# Designing a minibinder for an RCK domain protein

The target is an RCK N-terminal domain-containing protein from Phycisphaerales.

Target sequence: MQDSESTDGTLDGSMPPLARGLVIVAGYGPVGRVVCDMLEAARFEVTVIDINQRTTEKQHPHKRQFVLGDVRDPTVLIEAGIRKATALILGIPNEDQAVIACRVARELSPNIYIAARTNFVSKGLLATQAGADHVVIEEVITAQAMKEAVMKHLVDINEAD

Starting binder: DSPYEKYLKKIKKQMEPFLKETFKKLREAKKKLKEAEENEEESEEEVKVAKRKIESAKDNIRMVWPVLGGDEDELEKLFKIQ

This is the structural model for those sequences.
């Protein structure tokens, strides 16, 4: 279970800065890639869960680790390190699967920070009930972004009058 | 009612249970924080977790509050009561 790894000299004074903890990112599409880039820039250690074998095989030059599997599967979450992870970010596009993953992840790690994306408010409610701490609801965010962009443009035009 | 007005009514109807649930989570997190701060045997980690849950609940509420037509100053007052 525990790796009894001995130091091989790569841990001397040339080690990179200390990691701020492990974050698991599920789904390696456009959302997941952006989140991973941001987390690594913020010096988090990142493990990616993706069901697509081609995705996990093609990413080996990166610092981030990859686990092939379904994030709804507790053995996949354990393999990704959920018991020691600071956070789980569910970037998968299927909101029904995200709700299930929230429930499984919360049962495995009662205190982990869980962020989920959902398309609709109804599944955002279910994800929150299942244990998500933060939910990004796409229809709400899109409505807010459209409102802000339109109001900014209209106000600027009217005030120049 | 126009099609836009019917859509707005549907979205508001769905957002109210979400809002209710997130206020419930906020109250639960505040209760746990108070209990953790009053109990010297509780770990610093339990306080940190409770504080994080409070801020997450507030952010969920802030996400939907403006779509429901809520006033931001009124929301901040509600956070102090809840």
């Amino acid at each position: 279970m525990q790796d009894s790894e001995s130091t091989d000299g790569t841990l001397d004074g040339s080690m990179p800065p200390l990691a701020r903890g492990l974050v698991i990112v599920a789904g390696y599409g456009p959302v997941g890639r952006v989140v991973c880039d941001m987390l690594e820039a913020a010096r988090f250690e990142v493990t990616v869960i993706d069901i697509n074998q081609r995705t996990t095989e093609k990413q080996h030059p990166h610092k981030r680790q990859f686990v092939l599997g379904d994030v709804r599967d507790p053995t996949v979450l354990i393999e990704a390190g959920i018991r020691k992870a600071t956070a789980l970010i569910l970037g998968i596009p299927n909101e029904d699967q995200a709700v299930i993953a929230c429930r499984v992840a919360r049962e495995l790690s009662p205190n982990i920070y869980i962020a989920a994306r959902t398309n609709f408010v109804s599944k955002g409610l279910l994800a929150t009930q299942a244990g998500a701490d933060h939910v990004v609801i796409e229809e709400v965010i899109t409505a807010q972004a459209m409102k802000e962009a339109v109001m900014k443009h209209l106000v600027d035009i009217n005030e120049a009058d | 009612d126009s099609p836009y007005e019917k859509y707005l009514k549907k979205i508001k109807k769905q957002m109210e249970p979400f809002l209710k649930e997130t206020f419930k989570k906020l109250r639960e997190a505040k209760k746990k924080l108070k209990e953790a701060e009053e109990n010297e045997e509780e770990s610093e980690e339990e306080v940190k977790v409770a504080k994080r849950k409070i801020e997450s609940a507030k952010d969920n509420i802030r996400m939907v509050w403006p779509v429901l037509g809520g006033d931001e100053d009124e929301l901040e007052k509600l956070f102090k009561i809840q």

All structures and binding effects here are computed, not measured.

## V64A

Problem: Binder V64, in helix 2, grazes target V140. How does alanine compare?

Solution: The change is predicted to be neutral, and the starting design remains the running best. A64 has no steady target contact, suggesting that valine's touch matters little.

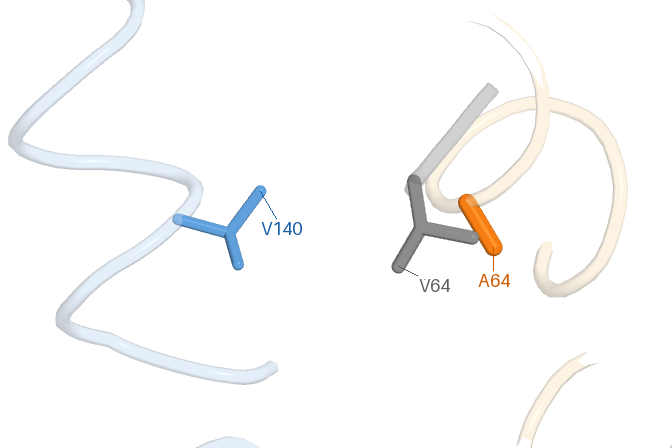
V64A near target V140, with the old side chain gray, the new one orange and target residues blue. Throughout, dashed lines are the polar contacts of just the one model drawn; some don't hold up in repeat predictions, and the text doesn't count them.

## E21V/S56Y

Problem: Binder E21, in helix 1, rests on target L125 and Q129; S56, in helix 2, meets target D133. What do valine and tyrosine do?

Solution: The candidate ranks about level and is dropped. Y56 adds target Y113 and H134, while V21 loses Q129, so gains and losses may cancel.

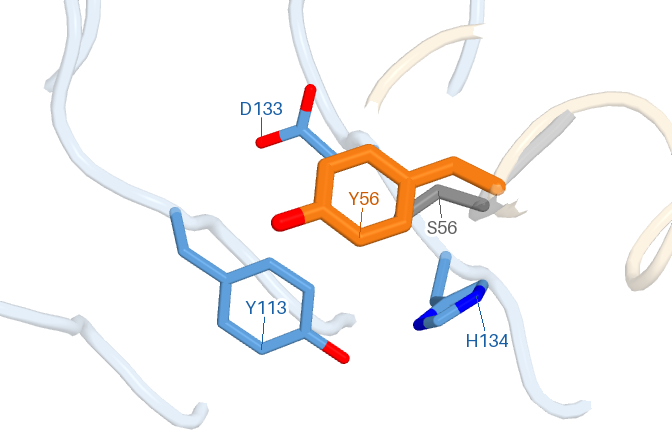
S56Y with target Y113, D133 and H134.

## I11F/F18Y

Problem: In binder helix 1, I11 brushes target E139, and F18 lies against target V121, G124, L125 and I137. Do larger side chains matter?

Solution: Computed binding holds steady, and neither change is kept. F11 reaches target V121, E139 and V140 without evident benefit. Y18 retains phenylalanine's partners, probably because the ring is preserved.

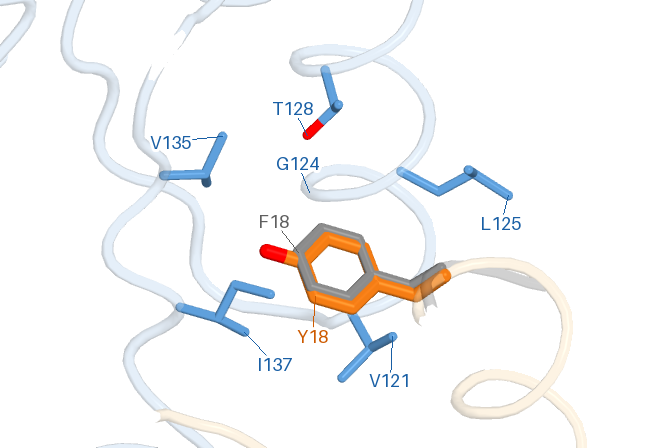
F18Y with target V121, G124, L125 and I137.

## Y7N/P66G

Problem: Binder Y7 (helix 1) skims target E139, and P66 (helix 2) skims target Q144. What follows from replacing both?

Solution: The ranking is similar, so the running best stands. N7 loses steady contact, and G66 only grazes target Q144 and K147. Both positions seem peripheral.

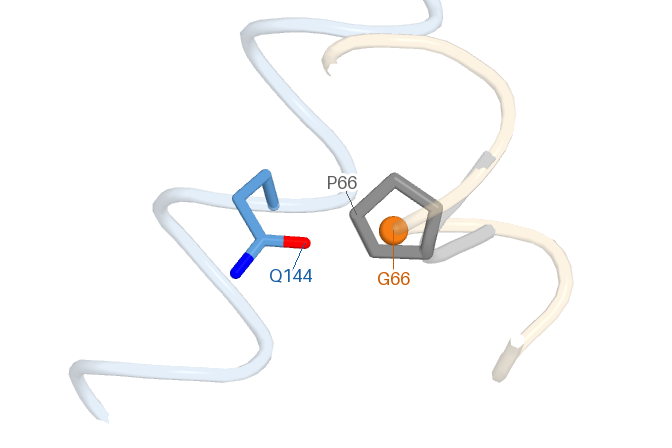
P66G beside target Q144.

## Q14D

Problem: Binder Q14, in helix 1, lightly touches target V121. How does a shorter, acidic residue fare?

Solution: It is expected to help, and Q14D enters the running best. D14 sits more firmly against V121. A closer fit may contribute, though that contact does not explain a preference for charge.

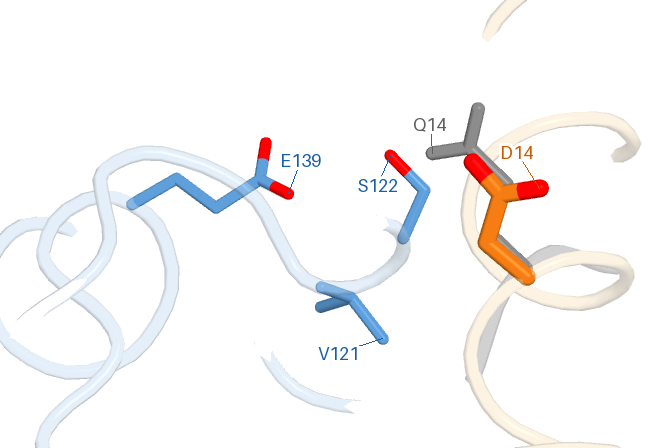
Q14D with target V121, S122 and E139.

## M15L

Problem: Binder M15, in helix 1, leans on target V121. Does leucine make a difference?

Solution: The predicted effect is neutral, and methionine stays. L15 meets the same valine, as might be expected of another hydrophobic residue.

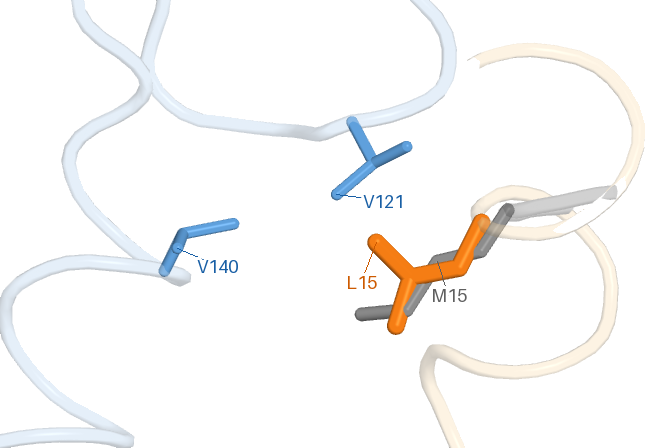
M15L with target V121 and V140.

## E21Q/M63T

Problem: Binder E21 contacts target L125 and Q129, while M63, in helix 2, covers target I137, V140 and I141. How do these replacements rank?

Solution: The candidate is inferior by the score and is discarded. Q21 adds target T128, but T63 keeps only V140. Threonine may be too short for this hydrophobic patch, although its effect is not isolated.

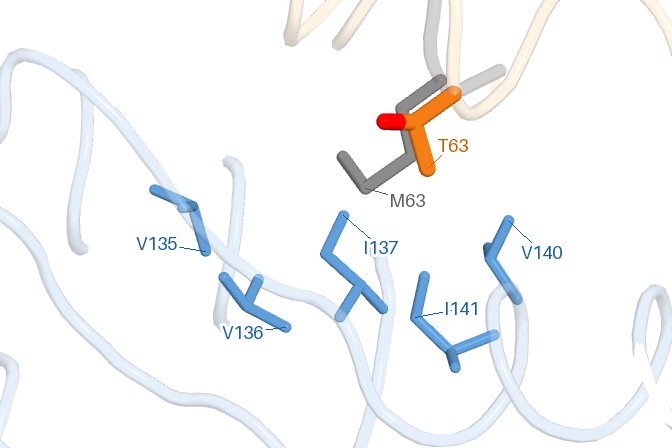
M63T with target I137, V140 and I141.

## E42G/V47I

Problem: Neither binder E42, in a loop, nor V47, in helix 2, steadily contacts the target. What happens when both change?

Solution: Computed binding is essentially unchanged, and the pair is dropped. The new residues also lack steady contacts, which probably explains why.

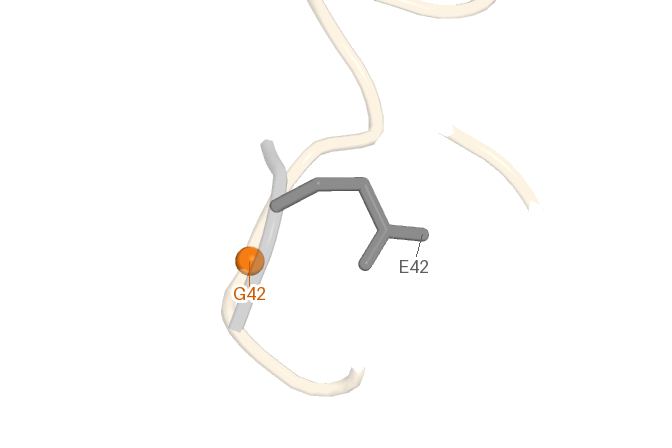
E42G, with no target residue close enough to draw.

## F18Q/E21Y/R52H

Problem: Binder F18 and E21 share target L125, with F18 also covering V121, G124 and I137. Binder R52, in helix 2, rests on target Y113. What does changing all three do?

Solution: The candidate ranks far worse and is rejected. It cannot be placed reliably on the target, so its contacts are unknown. Losing an aromatic ring from a hydrophobic surface is one plausible cause.

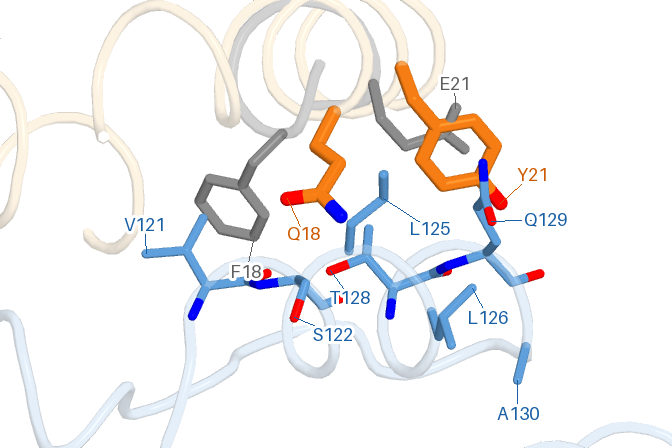
F18Q/E21Y laid onto the earlier design's pose, near target V121, L125 and Q129.

## D14L/M63T

Problem: Binder D14 sits against target V121, and M63 against target I137, V140 and I141. How do leucine and threonine compare?

Solution: Computed binding falls sharply, and neither is kept. L14 only grazes V121, and T63 only grazes V140 and I141. M63T now appears in two inferior candidates, which casts suspicion on it, but D14L may share the blame.

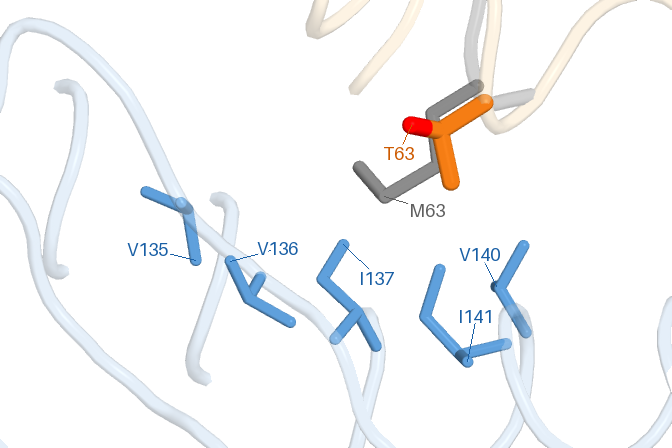
M63T with target V135, V136, I137, V140 and I141.

## T22N

Problem: Binder T22, in helix 1, brushes target T128. What does asparagine do here?

Solution: The change is predicted to be beneficial and joins Q14D in the running best. N22 touches T128 just as lightly, so the contacts leave the gain unexplained.

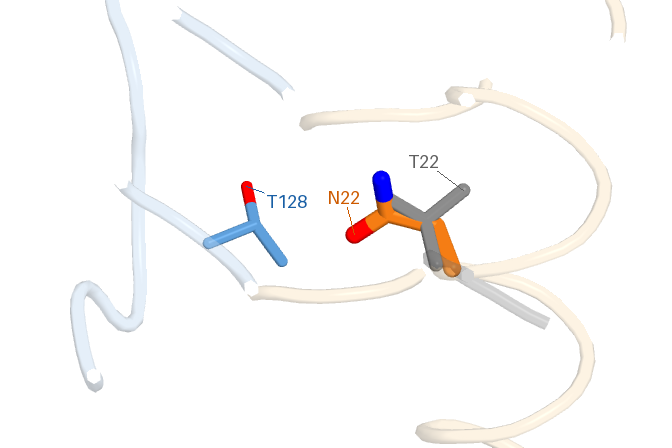
T22N beside target T128.

## D59E

Problem: Binder D59, in helix 2, skims target H134. Does a longer acid matter?

Solution: The two rank alike, and aspartate stays. E59 keeps the same charge and faint contact, so the extra reach apparently goes unused.

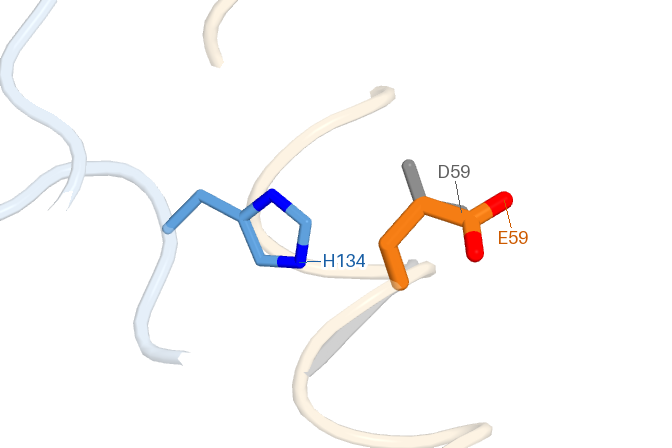
D59E beside target H134.

## S56N

Problem: Binder S56 lies against target D133. How does asparagine fare?

Solution: It is expected to hurt and is not adopted, even though N56 adds contact with target H134. The contacts do not explain this. Bulk alone seems unlikely, since the candidate carrying tyrosine here ranks level.

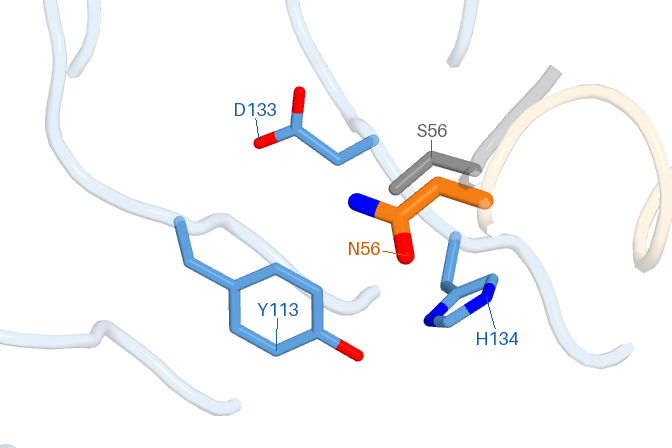
S56N with target Y113, D133 and H134.

## F18E/N60R

Problem: Binder F18 covers the patch around target V121. Binder N60, in helix 2, touches target H134 and hydrogen-bonds to the backbone of D133 and V135. What do charged replacements do?

Solution: The pair is predicted to be strongly deleterious and is rejected. No reliable binding arrangement emerges. Glutamate may suit the hydrophobic patch poorly, and arginine may be too long to preserve the backbone bonds; either could be responsible.

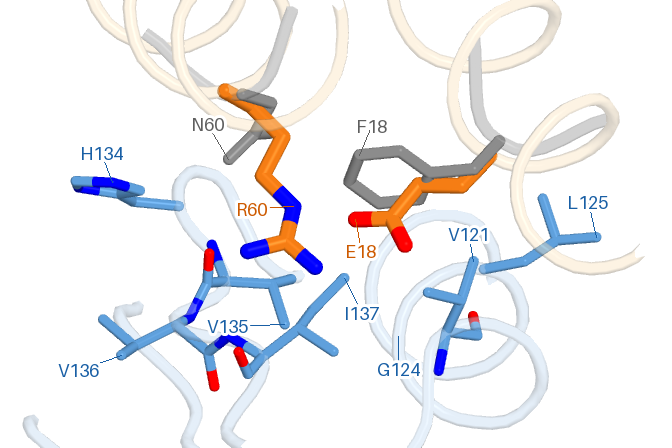
F18E/N60R laid onto the earlier design's pose, near target V121, L125, H134 and I137.

## K53R/M63Q

Problem: In the running best, binder K53 (helix 2) grazes target D133. Binder M63 covers target V136, I137, V140 and I141 and hydrogen-bonds through backbone with Q144. How do arginine and glutamine compare?

Solution: Computed binding goes up, and both changes are carried forward. R53 forms a salt bridge with target D133 and a hydrogen bond to the P110 backbone, despite nearing the like-charged R106. Q63 retains target I137, V140 and I141 while hydrogen-bonding to the backbone of V135 and I137. Glutamine seems long enough to combine packing with polar bonds, but neither change can be credited alone.

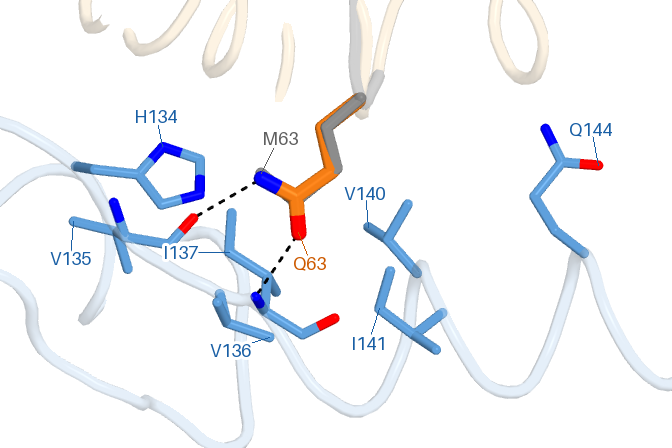
M63Q with target V135, I137, V140 and I141.

## M15S/S56A/K80A

Problem: Binder M15 contacts target V121, S56 contacts target D133, and K80, in helix 3, has no steady target partner. What does shrinking all three do?

Solution: The candidate is superior by the score and becomes the running best. S15 only brushes V121, A56 keeps D133, and A80 remains without a steady partner. Binder P17 now meets target L125, perhaps reflecting a small shift, but no single cause is established.

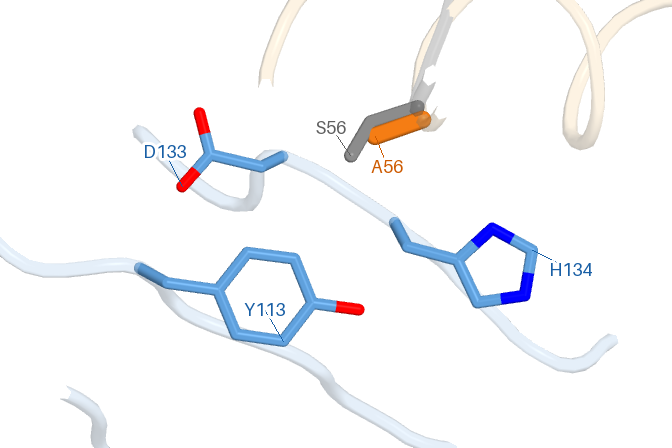
S56A with target Y113, D133 and H134.

## The best design

The overall best carries Q14D/M15S/T22N/K53R/S56A/M63Q/K80A. It ranks far better than the start, with a confidently predicted interface.

Final binder: DSPYEKYLKKIKKDSEPFLKENFKKLREAKKKLKEAEENEEESEEEVKVAKRRIEAAKDNIRQVWPVLGGDEDELEKLFAIQ

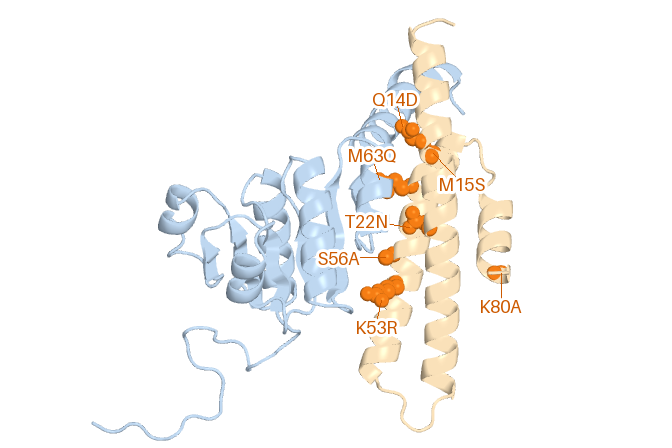
The final complex, with the target pale blue, the binder pale orange and changed side chains as orange spheres.

## What this target wants

On binder helix 1, the predictions favor an aromatic ring at 18 against target V121, G124, L125 and I137, with aspartate at 14 and asparagine at 22.

On helix 2, they favor N60 and Q63, whose amides can hydrogen-bond to the target strand from D133 to I137, with position 63 long enough to cover V140 and I141 too. The best design also places binder R53 and a small A56 against target D133.

They disfavor asparagine at binder position 56 and, on evidence from combined changes only, threonine at 63, arginine at 60 and non-aromatic polar residues at 18. Extra contacts alone do not guarantee better predicted binding.